Q: What are the two sequences?

A: The target, a DUF1508 domain-containing protein from Rhizocola hellebori, is: MAGIGPTGWTLEGRWWNGAYGRIARRDMWLYTNGYVWRVEARQGDGDAAVWSKQFTSEQLARELAAQMMARSGDQWRDLTSLVQSPPTAGR

The starting antibody Fv, numbered sequentially along each chain, is: VH: EVQLQQPGPVLVKPGPSVKISCKASGFTFTSRLMHWVKQSHGKSLEWIGLVNINSGYTYYNQQFKGKATLTVDTSSSTAYMDLNSLTSEDSAVYYCTRVPHSDEPKIVWGTGTTVTVSS VL: QIVLTQSPALMAASPGEKVTITCSVSSSDSDNIIHWYQQKSETSPKPWIYGTSNLHSGVPVRFSGSGSGTSYSLTISSMEAEDAATYYCQQANSVPLTFGGGTKLEIK

The predicted pose of the binder on its target:
């Protein structure tokens, strides 16, 4: 289901660049299994990751996500609260 | 300094169930996930599953579905694992483990609970 | 699921020898994050190396971790008697989380 992180992971962040379509749309996902924090960049509605990176630190993962979004120049929208699935940790 | 407290050894007969607690002391959490691990004597460590301390969400290793039940008391921040239908194969040391703080992503293991199932 | 194969299962080393313990990962979709634990008899596993190469607080600098892809290692530059223990690797990149079978390291 869209908005749910991989099974056995908890979705902790999702951002959308506000664009539509297979080429222009970018999403940024942040999720964790408690040991590892994973940042994924996605393109289009197909939810295929273009790249991913893993950290043991939440702060480093969030810094990378923020850095990537800032470099894009797009107006990113935070979808985290709208797409978190039960049972998820809210903010 | 930072510990996850578990009960001491438990000796039980085959058939009934046992409930093991895991309670944090001496630190504050920023992480939400608690994991459980089994270590049989002379064998490697096996991941049982995880629980979200805040929401109670669980996910289990396929090998432990139906055997283990993970729960949480959110008011006390205490996690529990129930093992049902005990057999000698359940004799092991059981650990909870967690990364307590995102600023210092250091792993913490519980004190361990030895379960001995004796016929 | 990801299988971790540790090698050797058992070894001995004299004081001062260099020790290398390996952990092979069955899948290499991307670089893995490998944790290492030290366990002595009758105690909980102690976090030793996290994130493949970062020493946990209090771990002697003679220890190091390295690797990428499917091959990871824990190295002791100069064996000491207190290093005798069982070492486990763990991958956290995929669920279910999995552990290596352990390497028992003895002092000669």
């Amino acid at each position: 289901m869209a908005g749910i992180g991989p099974t056995g992971w908890t979705l902790e962040g999702r951002w959308w660049n506000g664009a539509y379509g297979r080429i222009a749309r970018r999403d940024m996902w942040l999720y964790t299994n408690g040991y590892v924090w994973r940042v994924e960049a996605r393109q289009g509605d197909g939810d295929a990751a273009v790249w991913s990176k893993q950290f043991t630190s939440e702060q480093l993962a969030r810094e990378l996500a923020a850095q990537m979004m800032a470099r894009s120049g797009d107006q990113w929208r935070d979808l985290t609260s709208l797409v978190q699935s039960p049972p998820t940790a809210g903010r | 300094e930072v510990q996850l407290q578990q009960p001491g050894p438990v000796l039980v007969k085959p058939g009934p169930s046992v409930k093991i607690s895991c309670k944090a002391s001496g630190f504050t959490f920023t992480s939400r996930l608690m994991h459980w691990v089994k270590q049989s004597h002379g064998k490697s460590l096996e991941w049982i599953g995880l629980v979200n301390i805040n929401s109670g969400y669980t996910y289990y290793n396929q090998q432990f579905k139906g055997k283990a039940t993970l729960t949480v008391d959110t008011s006390s921040s205490t996690a529990y694992m129930d093992l049902n239908s005990l057999t000698s194969e359940d004799s092991a040391v059981y650990y909870c483990t967690r990364v307590p703080h995102s600023d210092e992503p250091k792993i913490v293991w519980g004190t361990g609970t030895t379960v001995t199932v004796s016929s | 699921q990801i299988v971790l194969t540790q090698s050797p299962a058992l070894m001995a080393a004299s004081p001062g020898e260099k020790v290398t313990i390996t952990c092979s990962v069955s899948s290499s979709d991307s670089d893995n994050i490998i944790h290492w634990y030290q366990q002595k008899s009758e105690t909980s596993p102690k976090p030793w190396i996290y994130g493949t190469s970062n020493l946990h607080s209090g771990v002697p600098v003679r220890f190091s971790g390295s690797g990428s892809g499917t091959s990871y290692s824990l190295t002791i530059s100069s064996m000491e008697a207190e290093d005798a223990a069982t070492y486990y690797c763990q991958q956290a990149n995929s669920v279910p989380l999995t552990f290596g079978g352990g390497t028992k390291l003895e002092i000669k």

Q: Where does the antibody sit?

A: It covers target loops at Thr7 to Trp9, Asn33 to Val36 and Thr56, along with strand residues Glu12 and Gln54 and helical Glu58. Every structure and binding outcome here comes from computation, with nothing measured.

Q: Would changing heavy serine 102 to glycine weaken predicted binding?

A: No, it stays about the same, and the parent sequence is kept. This CDR-H3 serine rests against target Glu58, which glycine only grazes, so that side-chain contact seems dispensable.

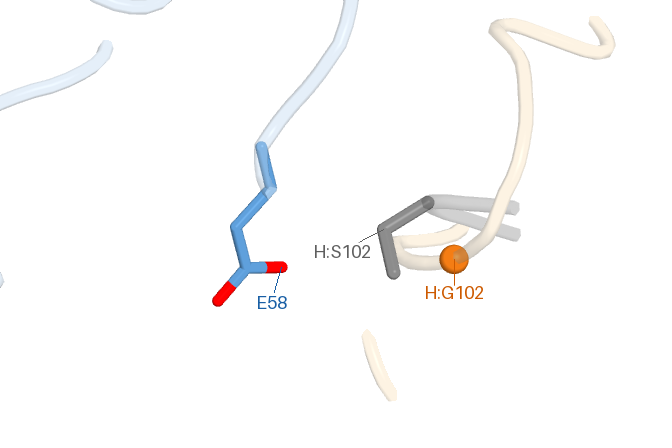
Heavy serine 102 to glycine beside target Glu58, with the old side chain gray, the new one orange and target residues blue. Only one of the repeated predictions is pictured each time, with dashes for its possible hydrogen bonds; the text follows the consensus of the predictions, so the two can differ.

Q: What is the expected outcome of light tyrosine 50 to arginine?

A: Probably diminished binding, so it is dropped. The framework tyrosine lies against target Thr56, while the arginine design has no reliable placement. A flexible, charged chain may be a poor substitute for the ring.

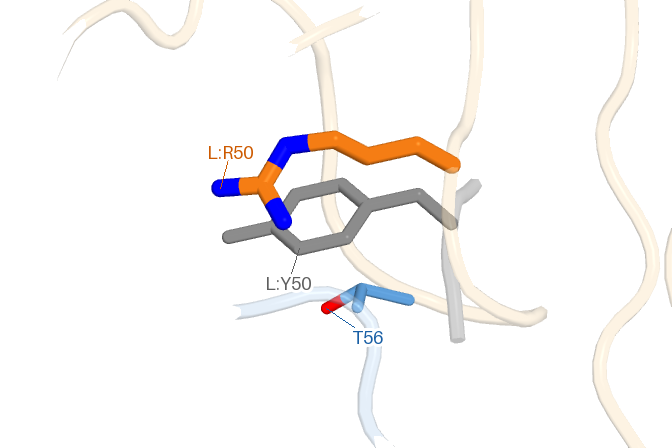
Light tyrosine 50 to arginine near target Thr56.

Q: Does heavy arginine 32 to lysine loosen the modelled hold?

A: No, the predicted hold becomes firmer, and this design becomes the parent sequence. Both residues form a salt bridge from CDR-H1 to target Glu12. Heavy Leu33 gains packing on target Thr32, while light Asn93 loses its hydrogen bond to target Gln54. The shorter lysine may let the loop settle more snugly.

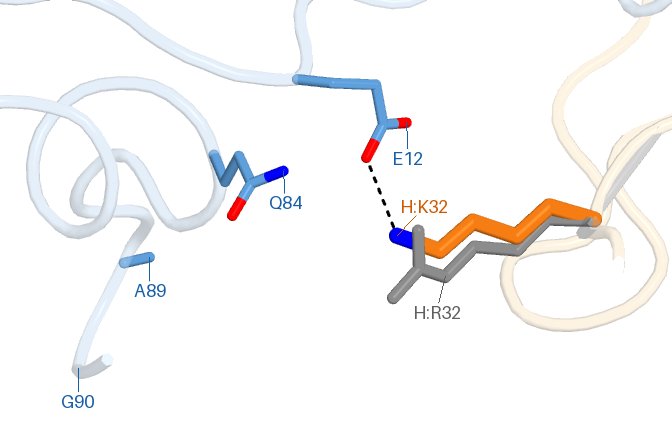
Heavy arginine 32 to lysine with target Glu12, Gln84, Ala89 and Gly90.

Q: True or false: light tyrosine 50 to leucine would boost affinity.

A: False; predicted affinity goes down, and tyrosine stays. It now only brushes target Thr56, yet leucine leaves the pose uncertain. That faint contact hardly explains the loss; perhaps the ring supports neighboring binder loops.

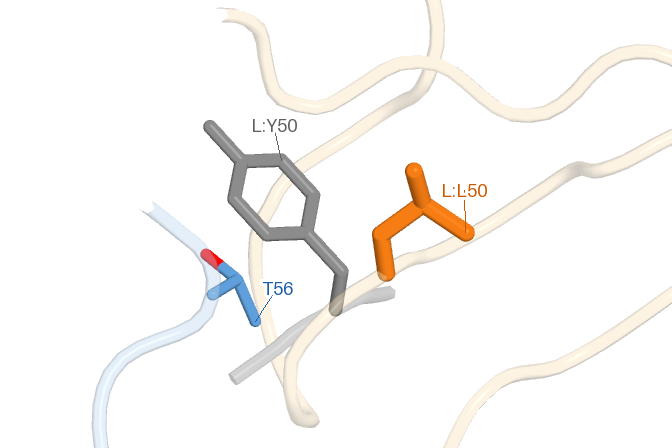
Light tyrosine 50 to leucine near target Thr56.

Q: Is a design combining heavy asparagine 52 to proline, light tyrosine 50 to histidine and light asparagine 93 to phenylalanine worse at binding?

A: Yes, it is predicted to be far worse and is discarded. In the parent sequence, heavy Asn52 skims target Thr10, light Tyr50 skims target Thr56, and light Asn93 makes a backbone hydrogen bond to target Arg38. No dependable arrangement emerges afterward, and no single replacement can be blamed.

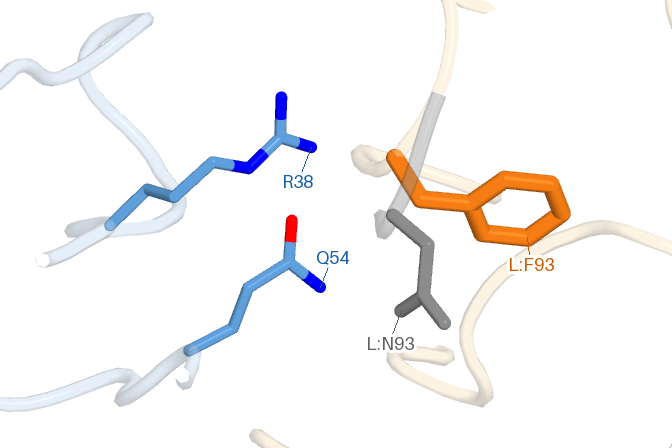
Light asparagine 93 to phenylalanine near target Arg38 and Gln54.

Q: True or false: heavy leucine 33 to valine, tyrosine 57 to arginine and serine 102 to glutamate together bind less tightly.

A: True, much less tightly by prediction, so the parent sequence stands. Heavy Leu33 covers target Thr32 to Gly34, heavy Tyr57 hydrogen-bonds to the target Gly8 backbone, and heavy Ser102 now touches target Trp37 and hydrogen-bonds to Glu58. The new pose is unresolved. Glutamate might repel Glu58, though the replacements cannot be separated.

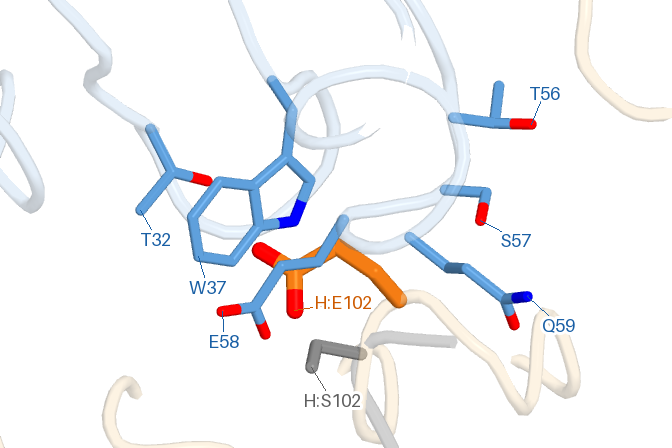
Heavy serine 102 to glutamate, overlaid on the earlier pose, near target Trp37 and Thr56 to Gln59.

Q: Would heavy aspartate 103 to tyrosine bind less well?

A: Yes, less well in the prediction, so aspartate remains. It packs against target Gln59 and hydrogen-bonds to its backbone, despite lying near negatively charged Glu58. The tyrosine design cannot be placed with confidence, leaving the cause unclear.

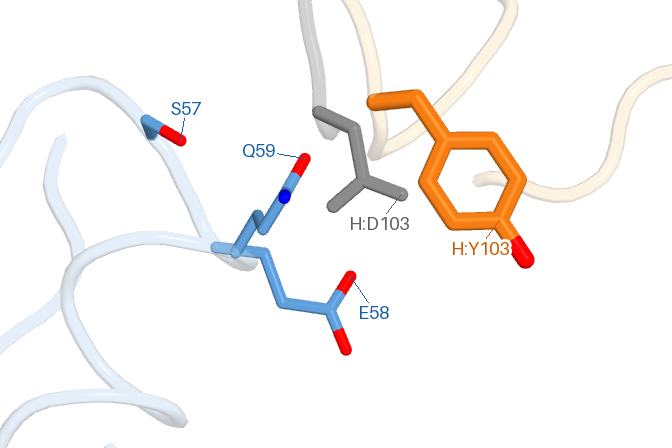
Heavy aspartate 103 to tyrosine near target Ser57, Glu58 and Gln59.

Q: What is expected from heavy histidine 35 to alanine?

A: Probably greatly diminished binding, and histidine is retained. It hydrogen-bonds to the backbone of target Asn33 and packs against target Tyr35. Alanine lacks the polar group and the reach for those roles, which plausibly explains why no settled pose appears.

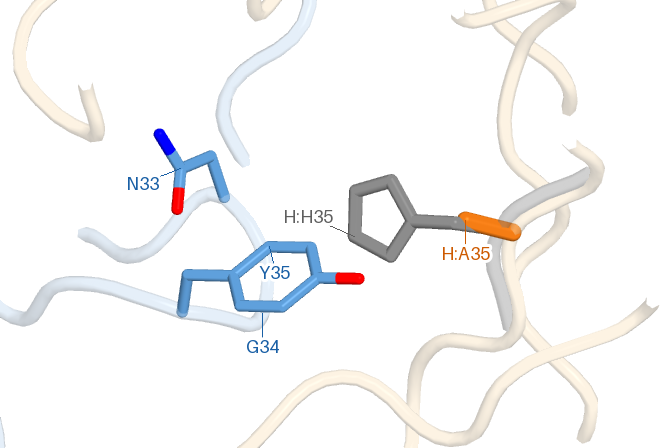
Heavy histidine 35 to alanine, overlaid on the earlier pose, near target Asn33, Gly34 and Tyr35.

Q: Does heavy aspartate 103 to glutamate reduce the hold?

A: Yes, the computed hold is reduced, and the replacement is dropped. Glutamate keeps the negative charge near target Glu58 but adds length, which might disturb the fit against Gln59. With the pose uncertain, that remains a guess.

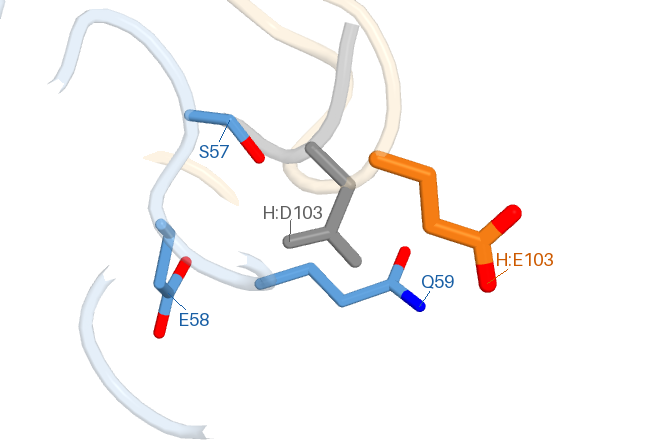
Heavy aspartate 103 to glutamate near target Ser57, Glu58 and Gln59.

Q: True or false: heavy serine 102 to glycine, heavy aspartate 103 to lysine and light valine 95 to glycine together raise affinity.

A: False; expected affinity falls, and none is kept. Lysine could in principle complement target Glu58, but the design has no trustworthy pose. Light Val95 packs on target Gly8 and Trp9 in the parent sequence, so losing its side chain may contribute.

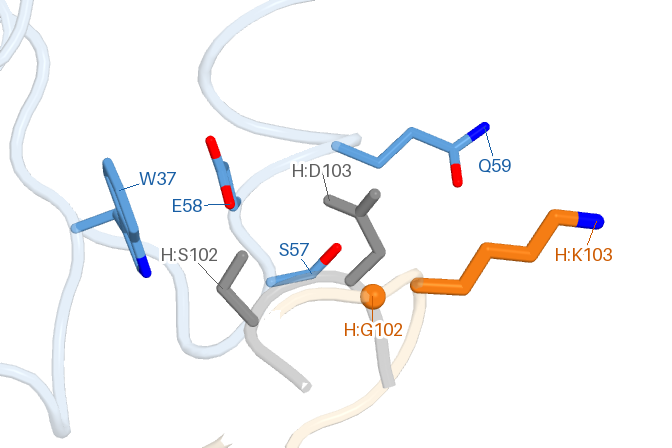
Heavy aspartate 103 to lysine and serine 102 to glycine near target Trp37 and Ser57 to Gln59.

Q: Is light asparagine 93 to glycine worse at binding?

A: No, the predictions are comparable, and the parent sequence stays. A backbone hydrogen bond from this CDR-L3 position to target Arg38 gives way to glancing contacts with target Trp9, Val36 and Gln54. Heavy Leu33 also leaves target Thr32. Neither lost contact appears essential.

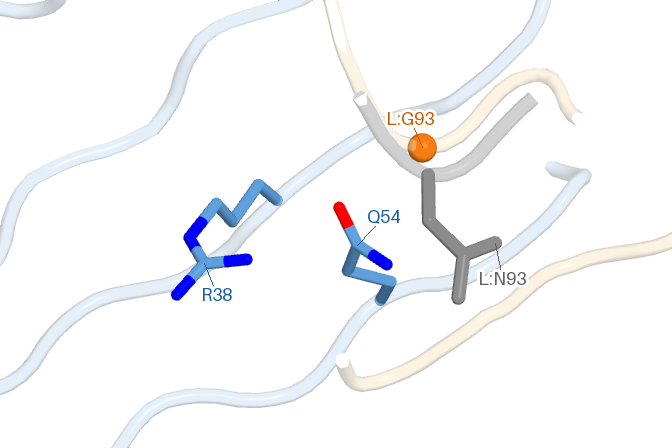
Light asparagine 93 to glycine near target Arg38 and Gln54.

Q: True or false: heavy asparagine 52 to arginine, light glycine 51 to glutamate and light alanine 92 to tyrosine together loosen binding.

A: True, modelled binding is far looser, and the design is set aside. Heavy Asn52 and light Gly51 only graze the target, whereas light Ala92 packs on target Tyr35 and makes a backbone hydrogen bond to target Asn33. All three replacements add bulk, so crowding is plausible, but no clear pose identifies a culprit.

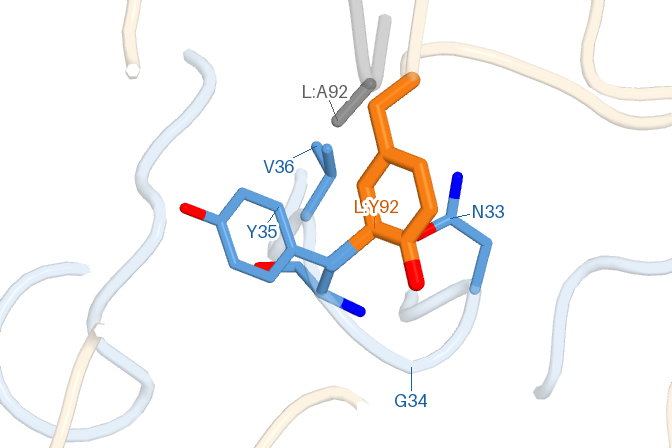
Light alanine 92 to tyrosine near target Asn33 to Val36.

Q: Would heavy aspartate 103 to asparagine bind less well?

A: No, about as well by prediction, so aspartate stays. The similarly shaped asparagine preserves both contacts with target Gln59 and adds a backbone hydrogen bond to target Ser57. Removing the charge brings no clear gain, suggesting repulsion from Glu58 costs little.

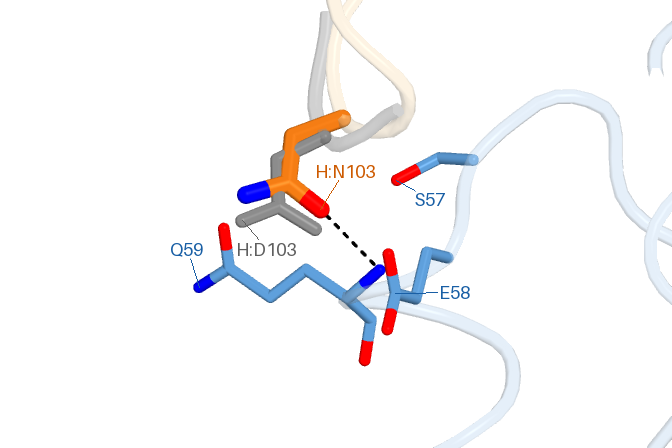
Heavy aspartate 103 to asparagine near target Ser57, Glu58 and Gln59.

Q: What is the expected outcome of light valine 95 to tryptophan?

A: Probably improved binding, making this the parent sequence. Tryptophan keeps the CDR-L3 packing on target Gly8 and Trp9, reaches target Asn33 and hydrogen-bonds to the target Thr7 backbone. Its broad ring and NH donor seem to suit this loop. Heavy Tyr57 gains packing on target Gly8 and light Asn93 engages target Val36 and Gln54, while light Ile33 leaves target Phe55 and Thr56.

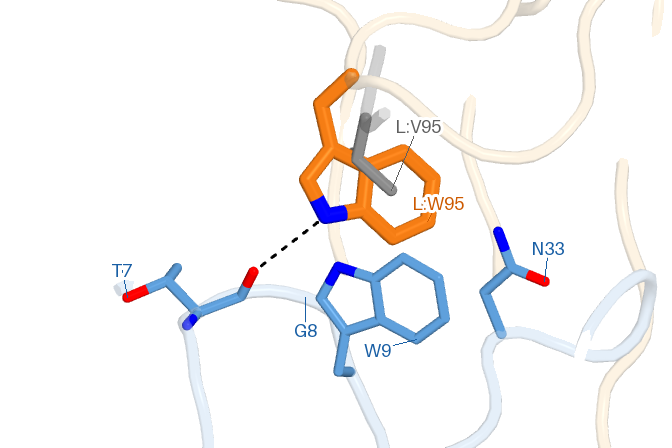
Light valine 95 to tryptophan with target Thr7, Gly8, Trp9 and Asn33.

Q: Does light tryptophan 95 to glycine weaken the hold?

A: Yes, the predicted hold weakens sharply, so tryptophan stays. Glycine makes no lasting target contact, heavy Tyr57 loses target Gly8, and light Asn93 loses its bond to target Gln54. Light Ile33 regains target Phe55 and Thr56, apparently too little to compensate.

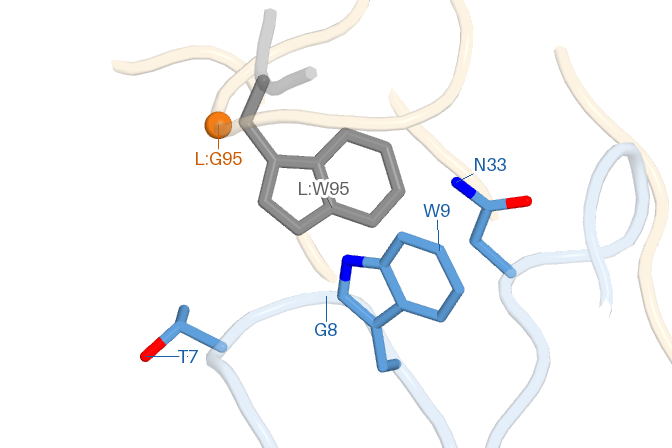
Light tryptophan 95 to glycine near target Thr7, Gly8, Trp9 and Asn33.

Q: True or false: heavy serine 102 to glycine, heavy aspartate 103 to tyrosine and light alanine 92 to valine together boost affinity.

A: True, computed affinity goes up, and all three enter the parent sequence. Heavy Asp103 has only faint contacts by now, whereas tyrosine lies along target Gln59, Leu60 and Glu63, hydrogen-bonding to Glu63. Heavy Gly102 trades contacts with target Glu58 for a backbone bond to Ser57, and light Val92 adds packing on target Val36. Some packing elsewhere is lost, including heavy Ile107 on target Tyr35.

Tyrosine alone fares worse in an earlier parent sequence, so context seems to matter. Glycine may give it room, but no design isolates that effect.

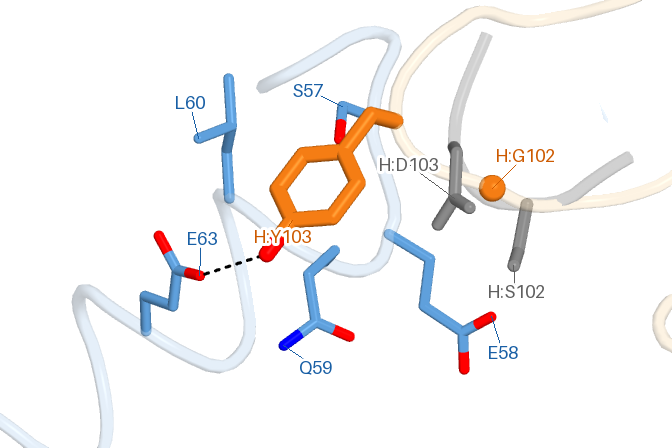
Heavy aspartate 103 to tyrosine and serine 102 to glycine with target Ser57 to Leu60 and Glu63.

Q: Is heavy histidine 35 to lysine with light tryptophan 95 to leucine worse at binding?

A: Yes, far worse as modelled, and neither is kept. Lysine preserves histidine's contacts with target Asn33 and Tyr35, but leucine touches only target Gly8, giving up Thr7, Trp9 and Asn33. Those losses, or a charge in a sheltered spot, may outweigh gains elsewhere, such as heavy Thr97 bonding to target Tyr35.

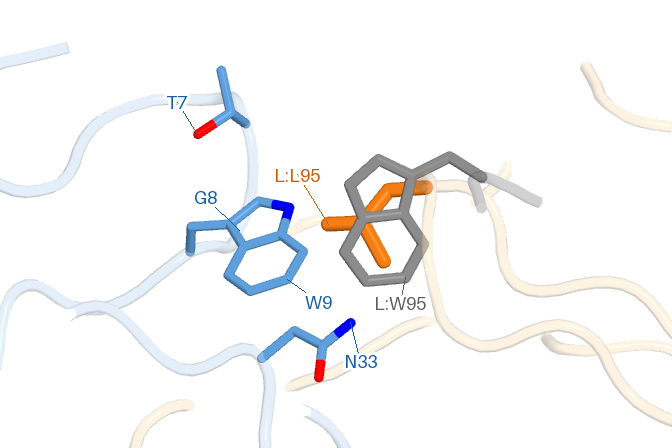
Light tryptophan 95 to leucine near target Thr7, Gly8, Trp9 and Asn33.

Q: True or false: heavy phenylalanine 29 to serine with heavy histidine 101 to tyrosine binds less tightly.

A: False; it is predicted to bind more tightly and becomes the parent sequence. Heavy His101 packs on and hydrogen-bonds to target Glu58. The longer tyrosine packs across target Glu12, Trp37 and Glu58 and hydrogen-bonds to Glu12, while heavy Gly102 gains backbone bonding to Glu58. Neither residue at heavy position 29 steadily touches the target, though an indirect contribution remains possible.

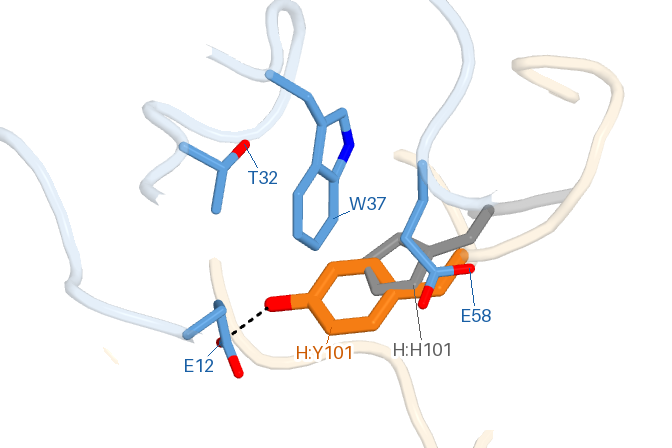
Heavy histidine 101 to tyrosine with target Glu12, Thr32, Trp37 and Glu58.

Q: Which design is best overall?

A: That one, with a confidently modelled interface and far better predicted binding than the start. It carries heavy Ser29, Lys32, Tyr101, Gly102 and Tyr103, and light Val92 and Trp95: VH: EVQLQQPGPVLVKPGPSVKISCKASGFTSTSKLMHWVKQSHGKSLEWIGLVNINSGYTYYNQQFKGKATLTVDTSSSTAYMDLNSLTSEDSAVYYCTRVPYGYEPKIVWGTGTTVTVSS VL: QIVLTQSPALMAASPGEKVTITCSVSSSDSDNIIHWYQQKSETSPKPWIYGTSNLHSGVPVRFSGSGSGTSYSLTISSMEAEDAATYYCQQVNSWPLTFGGGTKLEIK

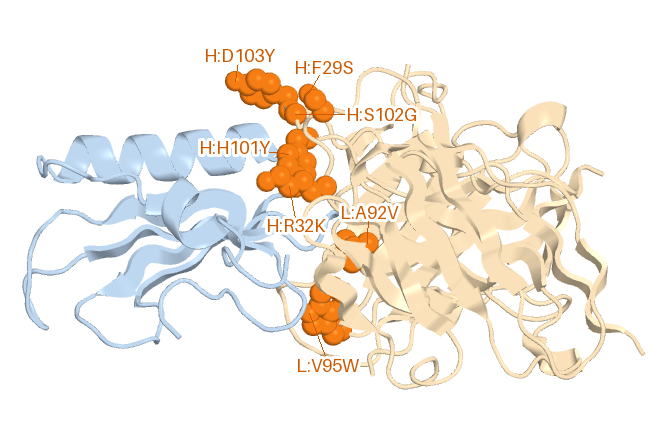
The final complex, with the target pale blue, the binder pale orange and side chains differing from the start as orange spheres.

Q: What does this target want from a binder?

A: The predictions favor a large aromatic hydrogen-bond donor at light 95 against the target's Thr7 to Trp9 loop. Around target Asn33 to Val36, they favor histidine at heavy 35 and compact hydrophobic residues such as heavy Leu33 and light Val92. Target Glu12 suits a positive charge at heavy 32, preferably lysine. In CDR-H3, tyrosine, glycine and tyrosine at heavy 101 to 103 span target Glu12, Trp37 and the Glu58 to Glu63 helix, though their support comes from combined replacements.

The predictions disfavor stripping the side chain from heavy 35 or light 95, swapping light Tyr50 for arginine or leucine, and enlarging heavy 103 on its own.